# Shaping a nanobody against pyridoxamine 5'-phosphate oxidase

An aspartate on a β-strand offers both its charged side chain and its backbone to a binder of this target, pyridoxamine 5'-phosphate oxidase from Hyphomicrobiales.

Target sequence: MDDFHTKRMILEFLRKHTLAVIATCHRNGTPEAATVDFSVRDNLEIVFSTFKDTRKFDNLAERPGVAFVIGWNDNITVQYEGEATRVPAADIEQYQEAYLNSVPADREFIERGAVMFKATPRWIRYSDFNKEPPELIKIQF

Starting nanobody: QVQLQESGGGLVQPGGSLRLSCAASGTDIEVNAMGWYRQAPGKERELVASISGIGNTSYAESVEGRFTISRDNVKNTLYLQMNSLKPEDTAMYYCRDYVYNSWGQGTQVTVSS

Predicted structure:
Amino acid sequence: MDDFHTKRMILEFLRKHTLAVIATCHRNGTPEAATVDFSVRDNLEIVFSTFKDTRKFDNLAERPGVAFVIGWNDNITVQYEGEATRVPAADIEQYQEAYLNSVPADREFIERGAVMFKATPRWIRYSDFNKEPPELIKIQF
Amino acid sequence: QVQLQESGGGLVQPGGSLRLSCAASGTDIEVNAMGWYRQAPGKERELVASISGIGNTSYAESVEGRFTISRDNVKNTLYLQMNSLKPEDTAMYYCRDYVYNSWGQGTQVTVSS
Repeated sequence: MDDFHTKRMILEFLRKHTLAVIATCHRNGTPEAATVDFSVRDNLEIVFSTFKDTRKFDNLAERPGVAFVIGWNDNITVQYEGEATRVPAADIEQYQEAYLNSVPADREFIERGAVMFKATPRWIRYSDFNKEPPELIKIQF
Repeated sequence: QVQLQESGGGLVQPGGSLRLSCAASGTDIEVNAMGWYRQAPGKERELVASISGIGNTSYAESVEGRFTISRDNVKNTLYLQMNSLKPEDTAMYYCRDYVYNSWGQGTQVTVSS
């Protein structure tokens, strides 16, 4: 399977989800996890938001490394590793409009000061355990 | 296959209450972004209330403080509690699953004296 078809298959899977587990790293090396609403863009960027008074905000301000787990039902899971940065002010309207089309409930969350982030993938693994042996598909970016 | 079935609409006097239900199958509403929309005759469909996977809620300004979106994960059912109903709330109400971009058939709410 070539990269184009692989990326499209993974994008289609991610688009069937709006909830992820995010992992970020504290300056002392402690892994810290939380749930976030998210959307995914055609280029496999993940968009999410969080308030400034959260541990993930503080961690990402110093350490952009991020991991996600998406999909845990039906024995199919995506692991996604990359870097997350704040969406630049010049791009906020584009990212916010696209995000809120998928997660409209977060409108008031963002209006109350939640900060939008975008994650760029470095490595993704799609795992389907309904198959024997399990199907594992990897992308290195 | 995702199916969404609304119920609980009807005729009610101003100031009254109704609770709409949206029974879902083929999707897991506990983790999906879900919403309620309404469409009055001659108007565009508008978002009334929504709930995210982590449980954030948002409401149209015209209904805030009067309507409450919620879900029962055991019954896989989305609710809209509508209090202090006004004639302006008269519309066909639809539920939506944003993950599958699926809509129900709608349930009519009519508020008149």

Residues are numbered sequentially along each chain, with no antibody scheme. The aspartate is the target's D37, which meets the nanobody's CDR2. The site also includes the target's K16 to L19 and a largely helical stretch from N101 to F109. Nothing here is measured in a lab: every structure and outcome is a computer prediction.

Mutations are always in the nanobody. Each variant is compared with the template, the best design up to that point.

## 1. S52W and Y98Q

What happens with tryptophan at 52 in CDR2 and glutamine at 98 in CDR3?

The pair is predicted to destabilize the complex. In the template, S52 hydrogen-bonds to the target's D37 and Y98 rests against its P104. The variant has no reliable placement, but tryptophan may be too bulky for the serine's role.

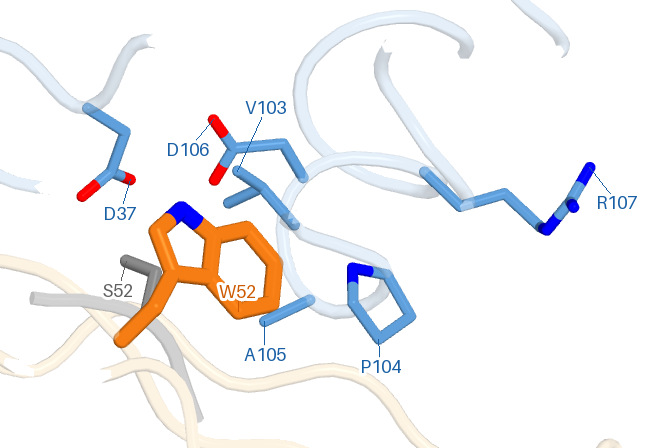
S52W overlaid on the template's pose near the target's D37 and V103 to R107, with the old side chain gray, the new one orange and target residues blue. The close-ups each come from a single predicted structure, whose polar contacts are dashed; the text goes by what most predictions agree on, which may be fewer bonds.

## 2. S52E and T57V

How does CDR2 take glutamate at 52 and valine at 57?

This variant is a poorer predicted binder, and its position is uncertain. T57 only grazes the target's A105 and E108, so S52E is the likelier cause: it would replace a hydrogen-bond donor to D37 with a repelling negative charge.

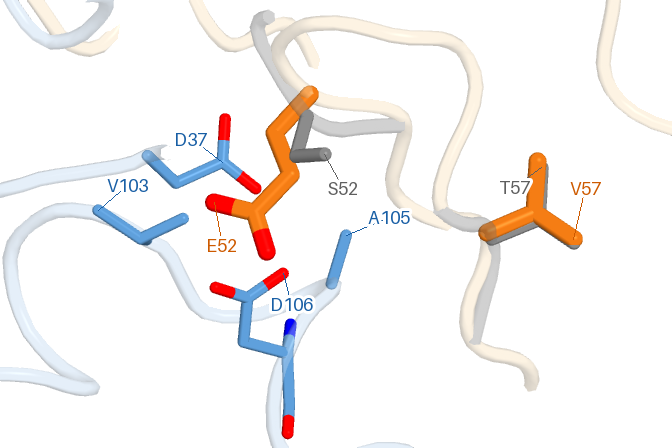
S52E and T57V overlaid on the template's pose, with the target's D37, V103, A105 and D106.

## 3. G53L and Y98H

What comes of leucine at 53 in CDR2 and histidine at 98?

Together they are predicted to be damaging. The backbone of G53 hydrogen-bonds to the target's D37, and a side chain might disturb that approach. Histidine also offers the target's P104 a smaller, more polar ring. With no dependable model, either could be responsible.

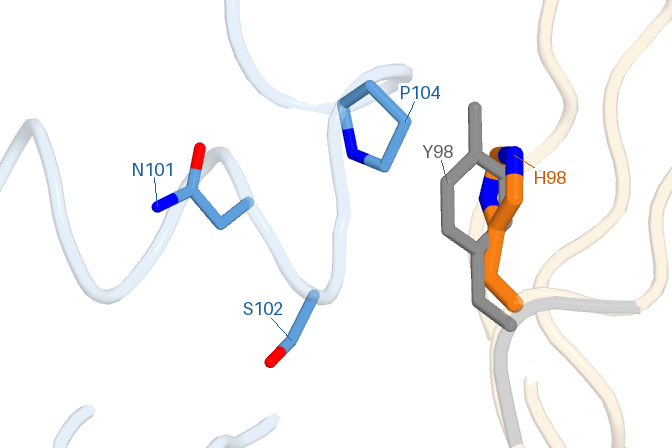
Y98H overlaid on the template's pose, beside the target's N101, S102 and P104.

## 4. N56S and S58Y

What if CDR2 gets a shorter side chain at 56 and a larger one at 58?

Predicted binding weakens. N56 hydrogen-bonds to the target's D106 and touches A105 and F109, while S58 lies against A105 and E108. The new arrangement is unresolved, though serine may fall short of D106 and tyrosine may crowd the helix.

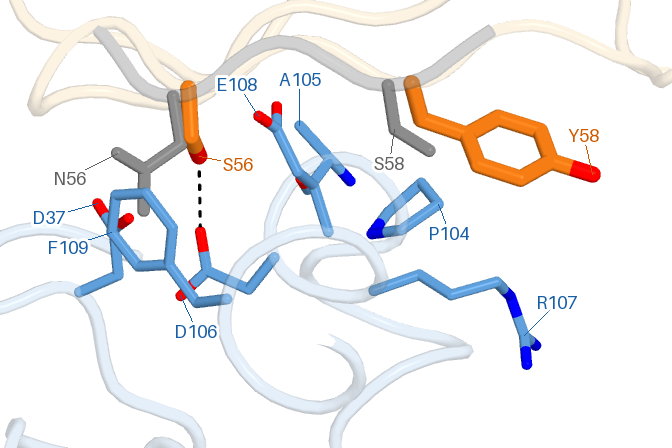
N56S and S58Y with the target's D37 and P104 to F109.

## 5. I54L and Y59F

How do two conservative CDR2 mutations, I54L and Y59F, fare?

They are predicted to destabilize the complex, leaving no convincing pose. I54 covers the target's L19, T35, V36 and D37, and leucine's different branching may fit less well. Y59 merely brushes the target's E108. These contacts offer no firm explanation.

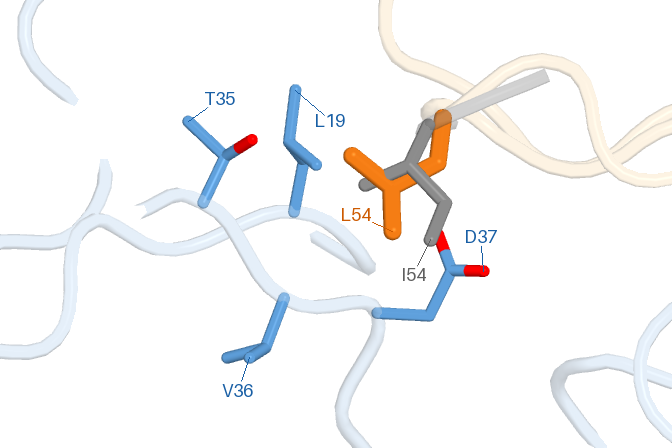
I54L beside the target's L19, T35, V36 and D37.

## 6. I54Y, Y98M and V99W

What about tyrosine at 54, with methionine at 98 and tryptophan at 99 in CDR3?

The result is a poorer predicted binder that cannot be placed with confidence. Large rings replace I54, on the target's D37 strand, and V99, against its K16 and H17, while the ring facing P104 is removed. Crowding is plausible, but no mutation is isolated.

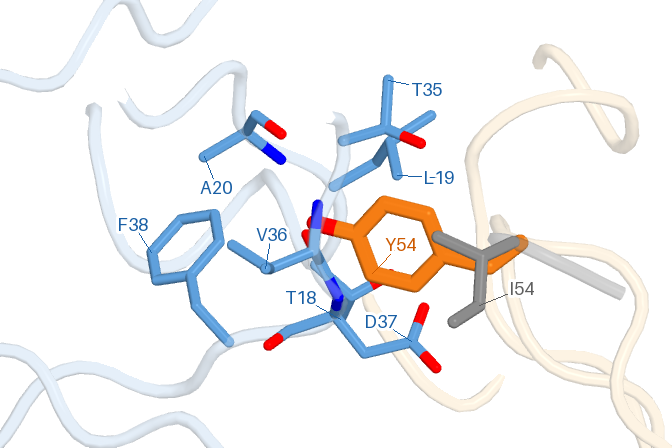
I54Y overlaid on the template's pose, with the target's T18 to A20 and T35 to F38.

## 7. V31T and S58A

What follows from adding a hydroxyl at 31 in CDR1 and removing one at 58?

The combination is predicted to be advantageous and becomes the template. T31 keeps valine's contact with the target's L19 and adds a backbone hydrogen bond to T18, although the nanobody's A33 stops packing there. A58 still touches the target's A105 and E108, suggesting that a small side chain suffices without the hydroxyl.

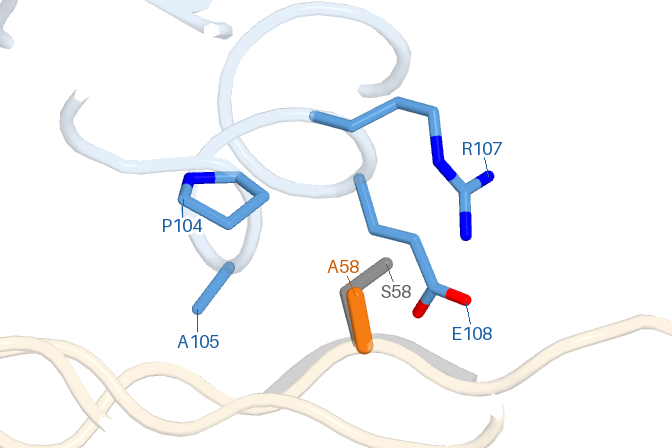
S58A with the target's P104, A105, R107 and E108.

## 8. S52R, N56V and Y59Q

How does CDR2 respond to arginine at 52, valine at 56 and glutamine at 59?

These are predicted to be severely damaging, and no trustworthy pose emerges. Arginine complements the charge of the target's D37 but may be too long to replace serine. Valine cannot make N56's hydrogen bond to the target's D106. Y59 has little contact to lose.

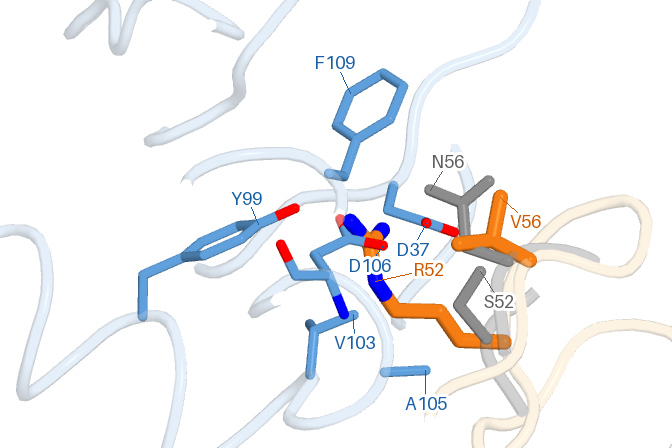
S52R and N56V overlaid on the template's pose, near the target's D37, A105, D106 and F109.

## 9. A33S and I54Q

What do serine at 33 in CDR1 and glutamine at 54 bring?

They are predicted to stabilize the complex, and both are carried forward. S33 keeps the backbone hydrogen bond to the target's T18, restores packing there and bonds to the backbone of S102. Q54 gives up isoleucine's contacts with the target's L19 and T35, but keeps the others and adds hydrogen bonds to D37's backbone and side chain. Either mutation could supply the gain by satisfying nearby polar groups.

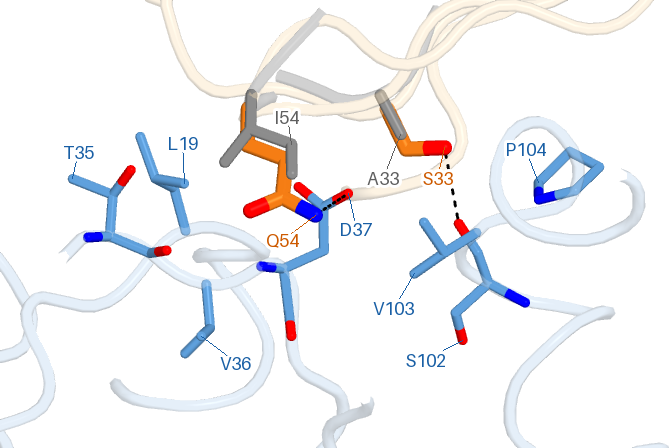
I54Q and A33S with the target's L19, T35 to D37 and S102 to P104.

## 10. S50Y and Q54A

What is the effect of tyrosine at 50 and alanine at 54 in CDR2?

The variant is a much poorer predicted binder, with no settled position. S50 nestles against the target's P104 and A105 and hydrogen-bonds to the A105 backbone, probably leaving little room for a ring. Alanine also lacks the amide that Q54 presents to the target's D37.

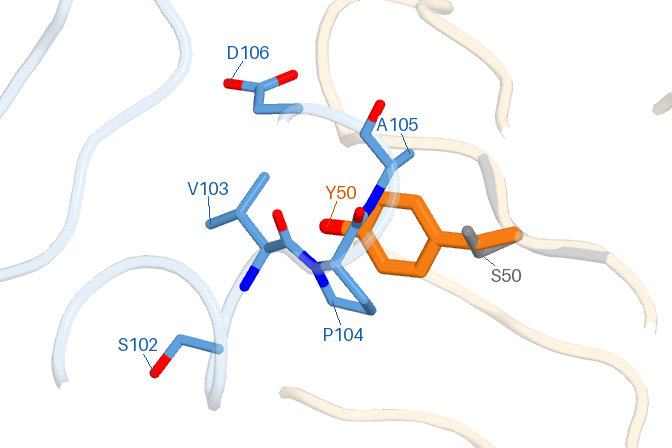
S50Y overlaid on the template's pose, beside the target's S102 to D106.

## 11. Y98V, Y100H and N101D

What happens when CDR3 takes valine at 98, histidine at 100 and aspartate at 101?

This set is predicted to stabilize the complex greatly and becomes the template. V98 touches the target's S102 as well as P104, and the nanobody's V99 gains contacts with T18 and S102. H100 lies against the target's K16 as tyrosine does, while D101, like the asparagine before it, has no consistent partner. Compact, branched valine may let CDR3 sit closer, though the credit cannot be divided. The gain comes despite losing T31's hydrogen bond to the target's T18 and one of Q54's to D37.

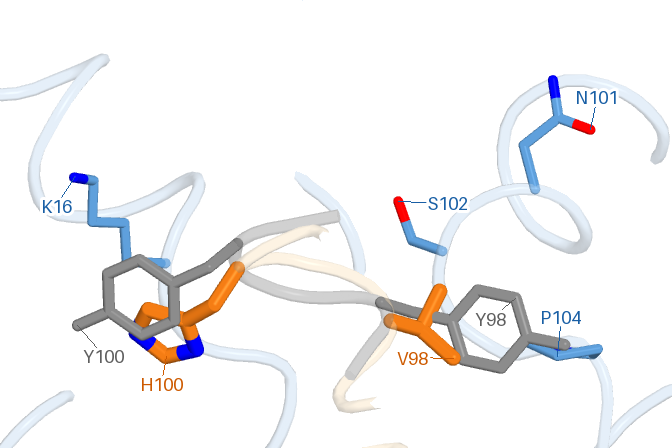
Y98V and Y100H with the target's K16, N101, S102 and P104.

## 12. S33Q and S50M

How do longer side chains at 33 and 50 fare?

Predicted binding falls sharply. The template's S33 bridges the target's T18 and S102, and S50 bonds to the backbone of A105. The variant's geometry is uncertain, but glutamine and methionine may overfill these close contacts.

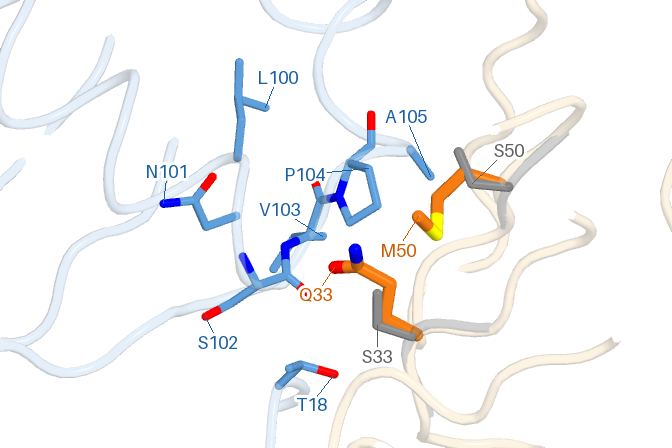
S33Q and S50M overlaid on the template's pose, with the target's T18 and L100 to A105.

## 13. S52G and N56S

What if both 52 and 56 become smaller?

The mutations are predicted to destabilize the complex severely, and the nanobody finds no clear position. Glycine removes the hydroxyl that bonds to the target's D37, and serine may not reach D106 and F109 as N56 does. Small size alone seems insufficient at 52.

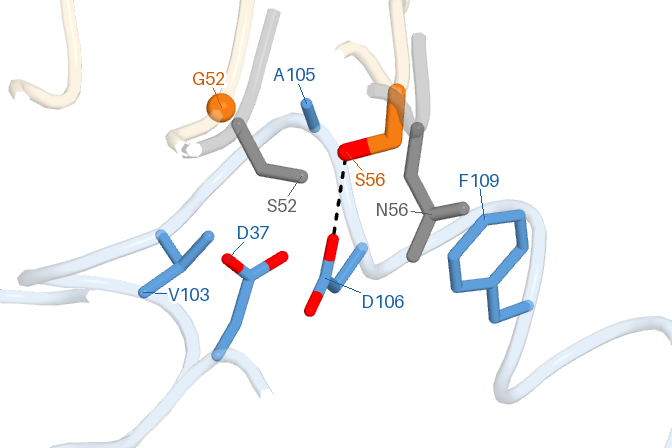
N56S and S52G near the target's D37, A105, D106 and F109.

## 14. N56Q and Y59L

How does CDR2 do with a longer amide at 56 and leucine at 59?

This is a poorer predicted binder. Q56 touches the target's A105 and F109 but loses the hydrogen bond to D106, suggesting that length matters. L59 only skims the target's R107 and E108, without the backbone hydrogen bond to E108 that Y59 makes in this template. The nanobody's Q54 trades a bond to D37's backbone for one to its side chain.

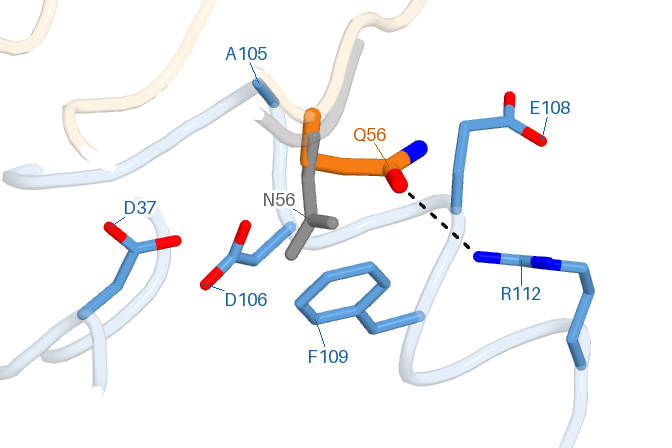
N56Q with the target's D37, A105, D106, E108 and F109.

## 15. I51V, G53N and Y59K

What results from valine at 51, asparagine at 53 and lysine at 59 in CDR2?

The three are predicted to be highly damaging, with no credible pose. I51 hardly meets the target's A105, whereas G53 and Y59 bond through their backbones to its D37 and E108. New side chains could shift the loop enough to break those bonds.

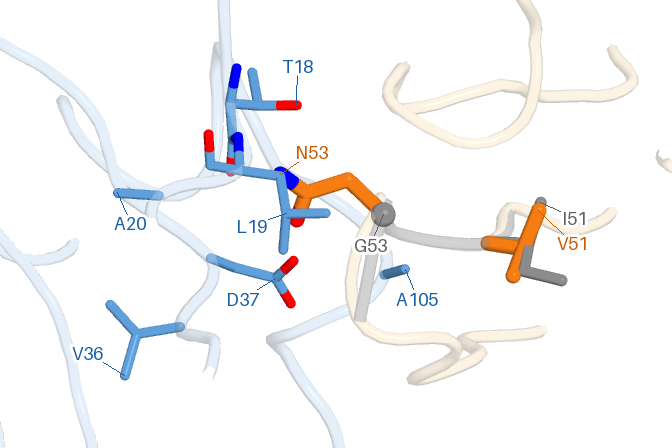
G53N and I51V overlaid on the template's pose, with the target's T18 to A20, V36, D37 and A105.

## What this target wants

The best design is variant 11, a far better predicted binder than the start, with a confidently modelled interface. It carries V31T, A33S, I54Q, S58A, Y98V, Y100H and N101D.

Final nanobody: QVQLQESGGGLVQPGGSLRLSCAASGTDIETNSMGWYRQAPGKERELVASISGQGNTAYAESVEGRFTISRDNVKNTLYLQMNSLKPEDTAMYYCRDVVHDSWGQGTQVTVSS

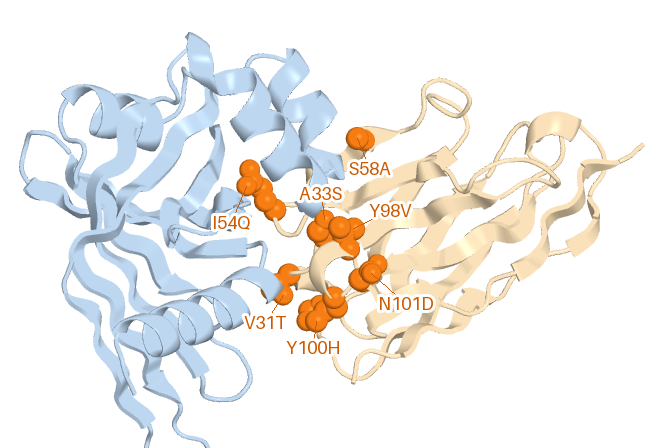
The final complex, with the target pale blue, the nanobody pale orange and side chains that differ from the start as orange spheres.

The predictions favor a CDR2 that hydrogen-bonds to the target's D37 through serine at 52, glycine at 53 and glutamine at 54. Along the target's helix, they favor serine at 50 against P104 and A105, asparagine at 56 for D106 and F109, and alanine at 58 with tyrosine at 59 beside E108.

In CDR1, the preferred design has threonine at 31 on the target's L19 and serine at 33 between T18 and S102. In CDR3, valines at 98 and 99 together cover the target's K16, T18, S102 and P104, with histidine at 100 against K16.

The predictions argue against long or bulky side chains at 33, 50, 52 and 58, any side chain at 53, and replacing S52, N56 or Y59. Because every variant combines mutations, these single-position preferences remain inferences.